Q: What is the target, and where does the binder sit?

A: It is a bacterial cupin type-2 domain-containing protein, or possibly one domain of it. The site is mostly loops, rich in aromatic side chains and exposed backbone. All structures and binding outcomes here are computed predictions, not experimental measurements.

Q: Here is the target: MAKVQVFHFTSNNGVPNNSALPVVVIEGAFSGVGADDICSRLEENGWTGTWTWSVFSYHHYHPNAHEALAVSAGAATLVLGGPGGKAVEVKAGDCLILPAGTGHKLEDDHGGFQVCGAYPPGLDQLETRRIEDGVADSVDRIARVPLPKTDPTTGGTGPLTERWSS

And the starting 89-residue minibinder: MKVKRVLGELLEIYEYPGLVQLNVEFNGKVYVAQGRIINDEIVLVNVQLAHGDPRNAVKYQITREELDEMIERAKTEGEVEIEIPEENQ

Here is the predicted structure of the unmutated complex.
Amino acid sequence: MAKVQVFHFTSNNGVPNNSALPVVVIEGAFSGVGADDICSRLEENGWTGTWTWSVFSYHHYHPNAHEALAVSAGAATLVLGGPGGKAVEVKAGDCLILPAGTGHKLEDDHGGFQVCGAYPPGLDQLETRRIEDGVADSVDRIARVPLPKTDPTTGGTGPLTERWSS
Amino acid sequence: MKVKRVLGELLEIYEYPGLVQLNVEFNGKVYVAQGRIINDEIVLVNVQLAHGDPRNAVKYQITREELDEMIERAKTEGEVEIEIPEENQ
Repeated sequence: MAKVQVFHFTSNNGVPNNSALPVVVIEGAFSGVGADDICSRLEENGWTGTWTWSVFSYHHYHPNAHEALAVSAGAATLVLGGPGGKAVEVKAGDCLILPAGTGHKLEDDHGGFQVCGAYPPGLDQLETRRIEDGVADSVDRIARVPLPKTDPTTGGTGPLTERWSS
Repeated sequence: MKVKRVLGELLEIYEYPGLVQLNVEFNGKVYVAQGRIINDEIVLVNVQLAHGDPRNAVKYQITREELDEMIERAKTEGEVEIEIPEENQ
């Protein structure tokens, strides 16, 4: 019984966010699956360039890519959407899909927090920006990031593709 | 990936149960060093550029005692020893 939440964000205090696409959180998408298997599934599902670690403890965003973050261990509080944004509790098994430009920050690590990250194909070099960098030209770049062809949790149509279609 | 050990300047430190983050400046660049405490013998360290790609992180292991010494030095002297990629990359 997977629960899907969506969150819409607009530009906020030096974080552009994505006004066209919501953040999608799929609870329990990888329940009971370890990091190596999660990374393999993400890649099989067309979300590539996988890595495994954590989230930075300051607000940041990526103007050039959509990002999947699959929680492989532990639990955390993440703040989405920049300062004063939405605090979201996540735990092992959950998958977050952040559209390009979405602010995110590790607010609290409840012990052992680990995520697997991945991106739609064709990303050469991920860019990371902070609030201090300003938002100039980010809105146009964000709007041009192509929609993914697949949902990272299913490899085809699923919660993400349903929410990111008009 | 070839790495080198450098001594940087502490900018900020964040401490959580089982995780420490140190923002470190070296040669005009900011690195984010995170140490995940597994046990007394194993602390997993991840170092990456603050504006960079997490796929390019330098990863290594230290002991809990080494982490404690690193934190103490950071707090008392403002200095942090980390491993980063060699500059010819």

The first design makes the binder edit Leu44Val, in strand 4, where leucine rests against target Trp53. What happens?

A: It ranks better and becomes the incumbent, the design that further edits build on. Valine still meets Trp53, and binder Arg36 and Lys59 gain contacts with that residue, perhaps because a shorter neighbor leaves room. Binder Glu12 also gains a salt bridge to target Arg130.

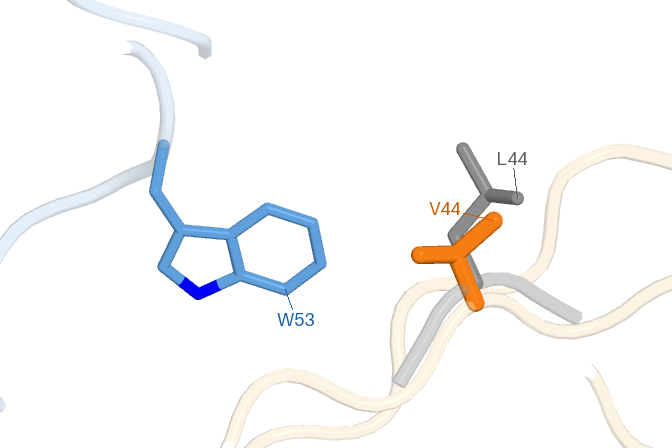
Leu44Val beside target Trp53, with the old side chain gray, the new one orange and the target blue. These views use one predicted model apiece and draw its polar contacts as dashes; the discussion ignores those that don't recur across predictions.

Q: Binder Val30, in strand 3, has no consistent target contact. What about Val30Glu?

A: The edit is predicted to be helpful and is kept. Glutamate forms a salt bridge with target Arg130, so complementary charge is the likely benefit.

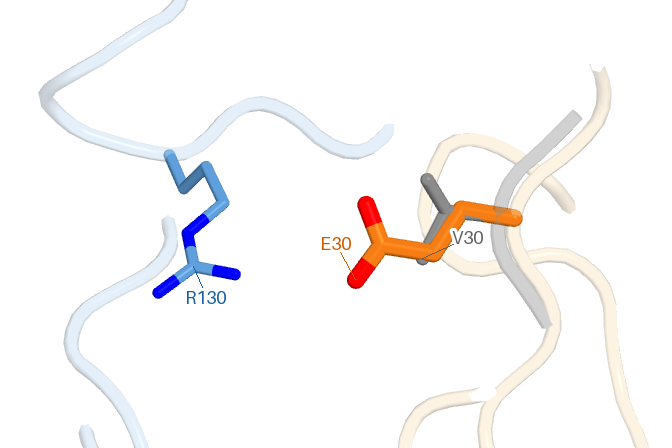
Val30Glu with target Arg130.

Q: Gly52Leu and Arg55Phe come together in a binder loop. The glycine backbone hydrogen-bonds to target Thr128; the arginine lies against target Gly49, Trp51 and Tyr119 and bonds to the Asp124 backbone. The result?

A: This design ranks far worse. Leucine meets target Gln125 and phenylalanine keeps the arginine's packing, but both hydrogen bonds disappear. The loop may need glycine's flexibility, arginine's donor groups or both.

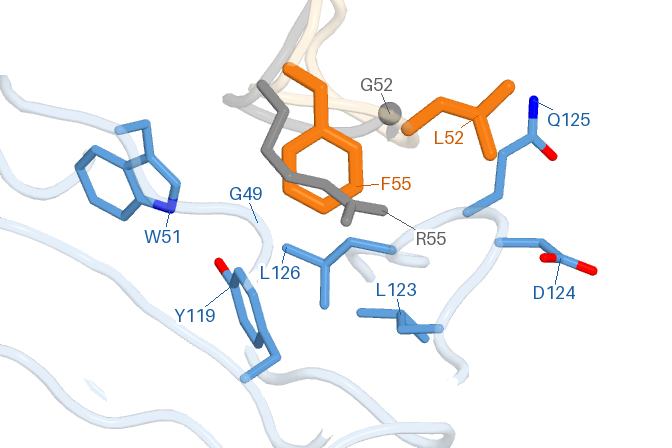
Gly52Leu and Arg55Phe with target Trp51, Tyr119, Asp124 and Gln125.

Q: And Gln48Tyr, in strand 4, where glutamine leans on target Phe56?

A: By the model, it is far less likely to bind. Tyrosine reaches both Phe56 and Trp53 on the target, but binder Tyr14 and Tyr16 lose contacts. The ring may nudge the sheet out of position.

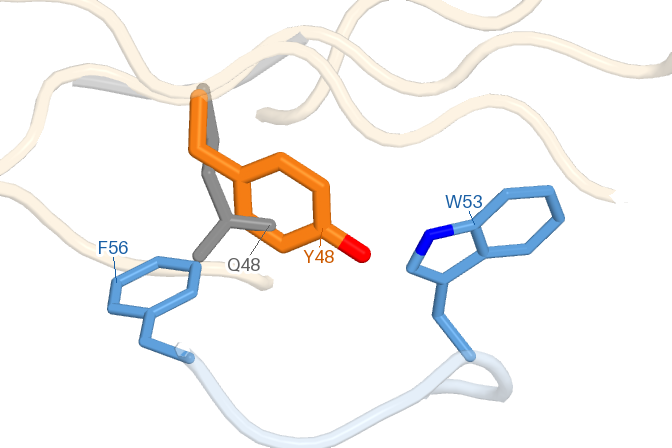
Gln48Tyr with target Trp53 and Phe56.

Q: Binder Leu49, in strand 4, grazes target Phe56, while Ala50, in the adjoining loop, grazes target Phe56, Tyr58 and Thr128. How do Leu49Phe and Ala50Lys fare together?

A: The pair is predicted to be very harmful. Phenylalanine adds little. Lysine contacts target Tyr58 but brings positive charge near target Arg130, which loses its salt bridge to binder Glu12. Repulsion is plausible, though neither edit is isolated.

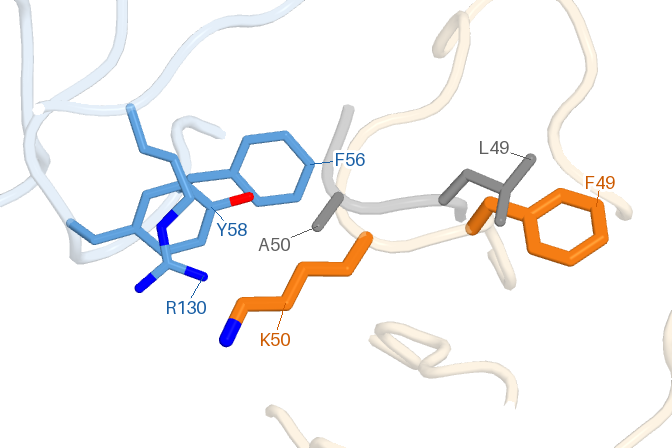
Leu49Phe and Ala50Lys with target Phe56, Tyr58 and Arg130.

Q: What if that lightly touching alanine alone changes, as Ala50Phe?

A: The design ranks far worse than the incumbent. The ring lies against target Tyr58 and Arg130, while binder Tyr14 and Arg36 lose contacts. Both designs that enlarge position 50 suggest that space there is tight.

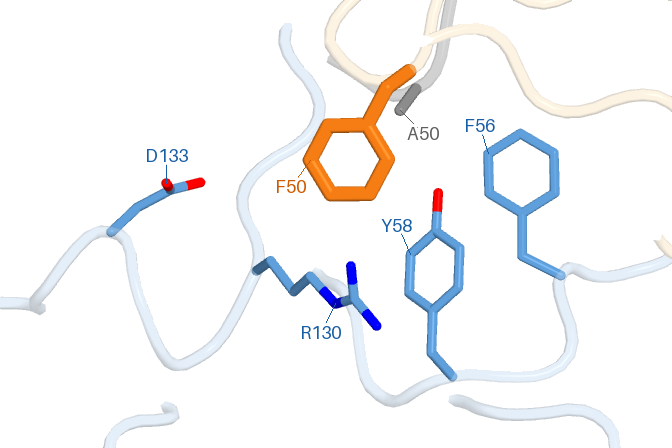
Ala50Phe with target Phe56, Tyr58, Arg130 and Asp133.

Q: What does Arg55Leu do to the loop position that reaches target Gly49, Trp51, Tyr119 and Asp124?

A: It is predicted to be harmful. Of those partners, leucine retains only Gly49. It probably lacks the length to lie along the aromatic rings, and its side chain cannot hydrogen-bond.

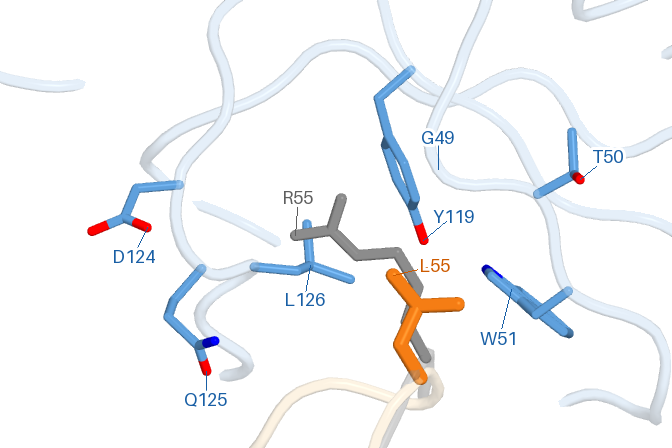
Arg55Leu with target Gly49, Trp51, Tyr119 and Asp124.

Q: In strand 3, binder Gln34 rests on target Trp53 and hydrogen-bonds to it and to the Val55 backbone. How about Gln34Phe?

A: Binding becomes much less likely, by the model. Phenylalanine touches target Trp53, Ser54 and Phe56 but makes neither hydrogen bond. Even among aromatics, this spot appears to need a polar partner.

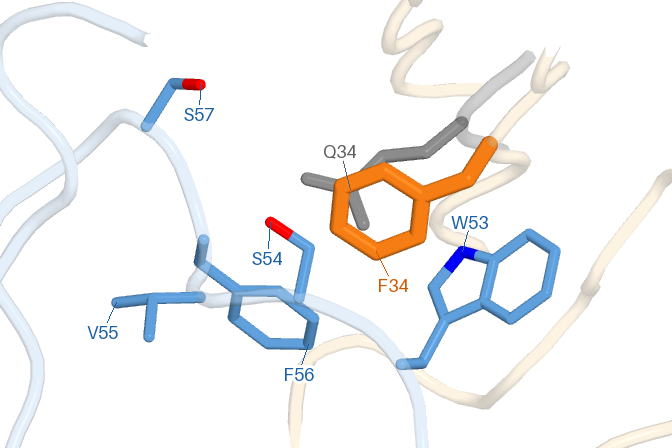
Gln34Phe with target Trp53, Ser54, Val55 and Phe56.

Q: Pro17His changes a loop residue that only brushes target Asp109. Does it matter?

A: It is predicted to be harmless, with no real gain, so the incumbent stays. Histidine merely skims target Asp109 and Gly111, suggesting a peripheral position.

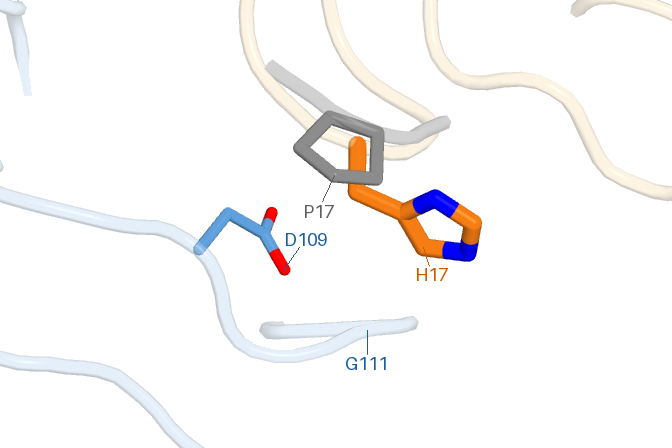
Pro17His with target Asp109 and Gly111.

Q: Binder Arg36, in strand 3, bonds to the backbones of target Trp53 and Phe113 and lies against Trp53 and Gln114. What comes of Arg36Tyr?

A: It ranks far worse. Tyrosine keeps that packing but trades those hydrogen bonds for one to the target Gly112 backbone, and binder Tyr14 and Tyr16 lose contacts. Arginine's branched tip probably bridges separate backbone stretches as a hydroxyl cannot.

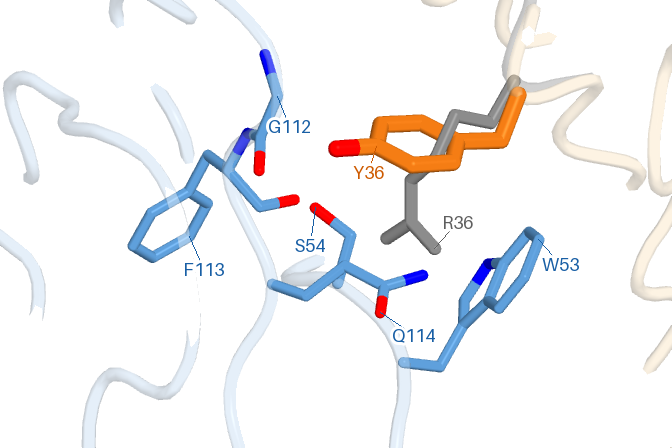
Arg36Tyr with target Trp53, Gly112, Phe113 and Gln114.

Q: And Glu30Gln, at the strand 3 residue salt-bridged to target Arg130?

A: The ranking is about the same, and glutamate stays. Glutamine has only glancing contact with Arg130. That tempers the earlier explanation: replacing valine with a longer polar residue may matter more than the charge.

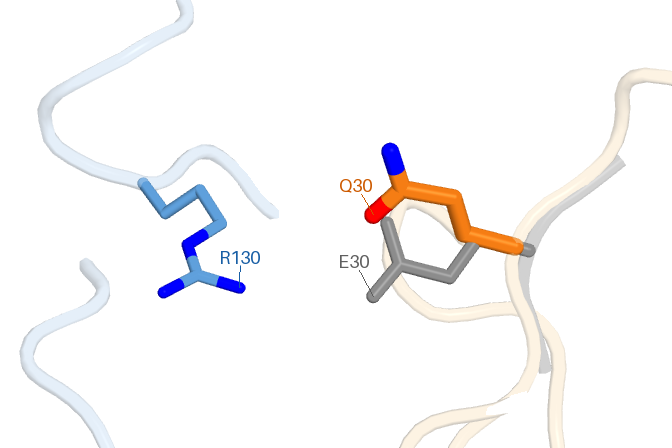
Glu30Gln with target Arg130.

Q: Binder Asn23, in strand 2, is just within reach of target Tyr58 and Arg130. What about Asn23Trp?

A: The model makes this design far less likely to bind. Tryptophan settles on target Phe56 and Tyr58, but binder Tyr14 and Val32 lose their hold on Tyr58, and binder Glu12 loses its salt bridge. The large ring seems to displace its neighbors.

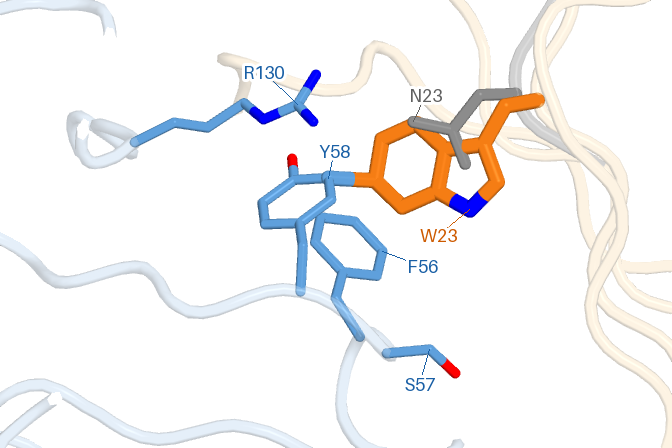
Asn23Trp with target Phe56, Ser57, Tyr58 and Arg130.

Q: Another design changes the same asparagine, as Asn23Asp, along with Gly18Ser at a loop position with no lasting target contact. How does it rank?

A: Better, and both edits enter the incumbent. Aspartate sits against target Tyr58, while serine brushes target Asp109, Gly111 and Gly112. Negative charge may suit nearby target Arg130, although binder Glu12 loses its bridge there, or serine may steady the loop. Neither can be credited alone.

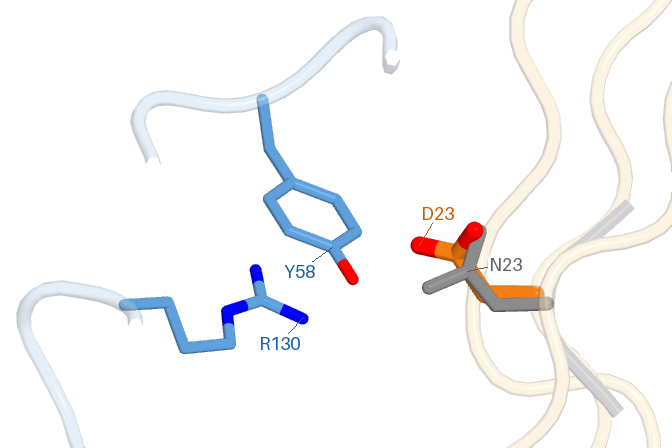
Asn23Asp with target Tyr58 and Arg130.

Q: In strand 5, binder Lys59 bonds to the target Thr52 backbone and touches Trp53. What does Lys59Tyr change?

A: The design ranks about level with the incumbent, which keeps lysine. Tyrosine reproduces both contacts, so a long side chain ending in a donor may be enough.

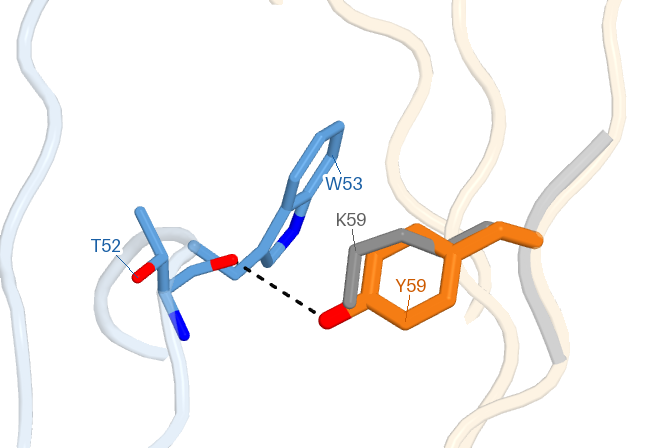
Lys59Tyr with target Thr52 and Trp53.

Q: Binder Tyr16, in strand 1, hydrogen-bonds to target Ser57 and the Leu106 backbone, and nestles against Leu106, Asp108 and Asp109. What about Tyr16His?

A: This edit is predicted to be harmless but no improvement, and is not kept. Histidine preserves the packing and the Ser57 bond, with its backbone bond going to target Asp109 instead. Either polar ring seems to fit.

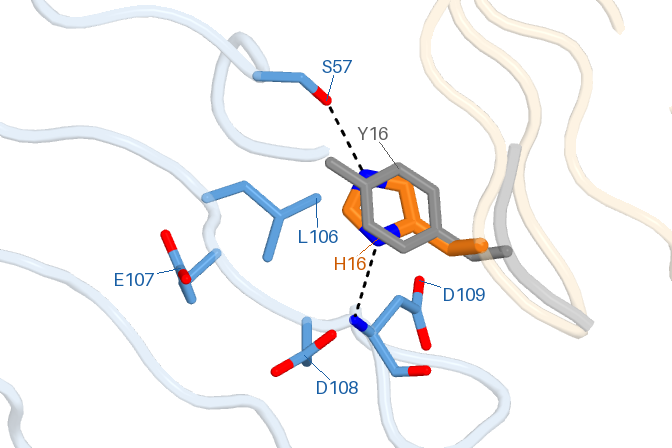
Tyr16His with target Ser57, Leu106, Asp108 and Asp109.

Q: Binder Gln34 still bonds to target Trp53 and Val55. How does Gln34Phe fare on the present incumbent?

A: Again it is predicted to be very harmful. The ring meets target Trp53, Ser54 and Phe56 without those bonds, and binder Tyr16 and Lys59 lose contacts. The repeat supports the inference that glutamine's hydrogen bonds matter.

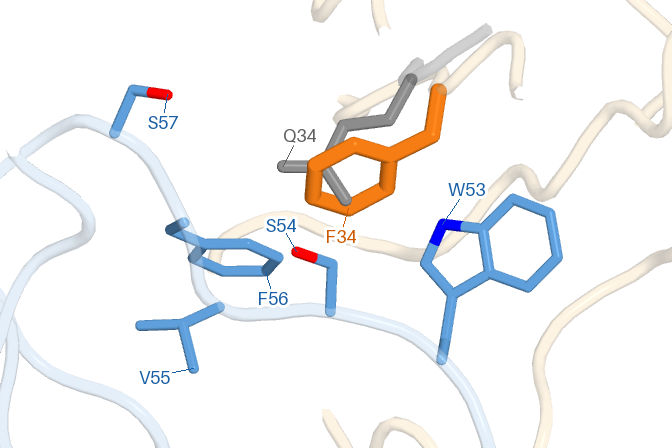
Gln34Phe with target Trp53, Ser54, Val55, Phe56 and Ser57.

Q: Which design is best overall?

A: The one carrying Gly18Ser, Asn23Asp, Val30Glu and Leu44Val. It ranks far better than the start, and its interface is predicted with confidence, although Glu30 is not among its steady contacts.

Its sequence is: MKVKRVLGELLEIYEYPSLVQLDVEFNGKEYVAQGRIINDEIVVVNVQLAHGDPRNAVKYQITREELDEMIERAKTEGEVEIEIPEENQ

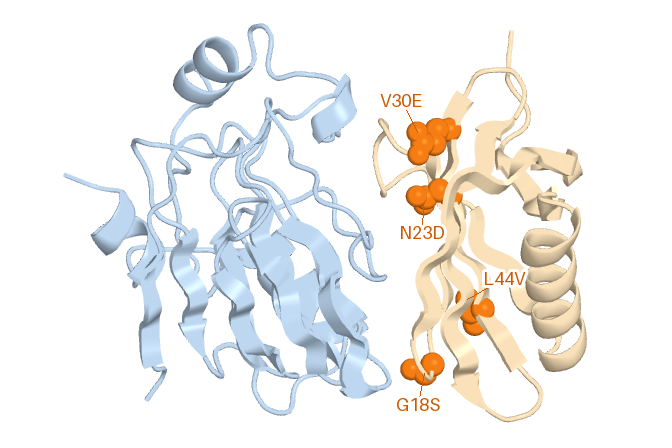
The final complex, with the target pale blue, the binder pale orange and side chains that differ from the start as orange spheres.

Q: So what does this target want from a binder?

A: The predictions favor a sheet that covers the target's aromatic residues with modest side chains: binder Val44 and Asn46 on target Trp53, binder Val32 and Gln48 on target Phe56, and binder Asp23 on target Tyr58.

They also favor hydrogen-bond donors that reach the target backbone, especially binder Gln34, Arg36 and Arg55. Binder Gln21 and a polar ring at 16 engage target Ser57, while position 59 accepts lysine or tyrosine. The binder loop from His51 to Asp53 follows the backbone of target Leu126 and Thr128. Near target Arg130, acidic or neutral polar residues fare well.

The predictions argue against bulky residues at binder positions 23, 48 and 50, possibly against positive charge near target Arg130, and against giving up backbone hydrogen bonds for more aromatic packing.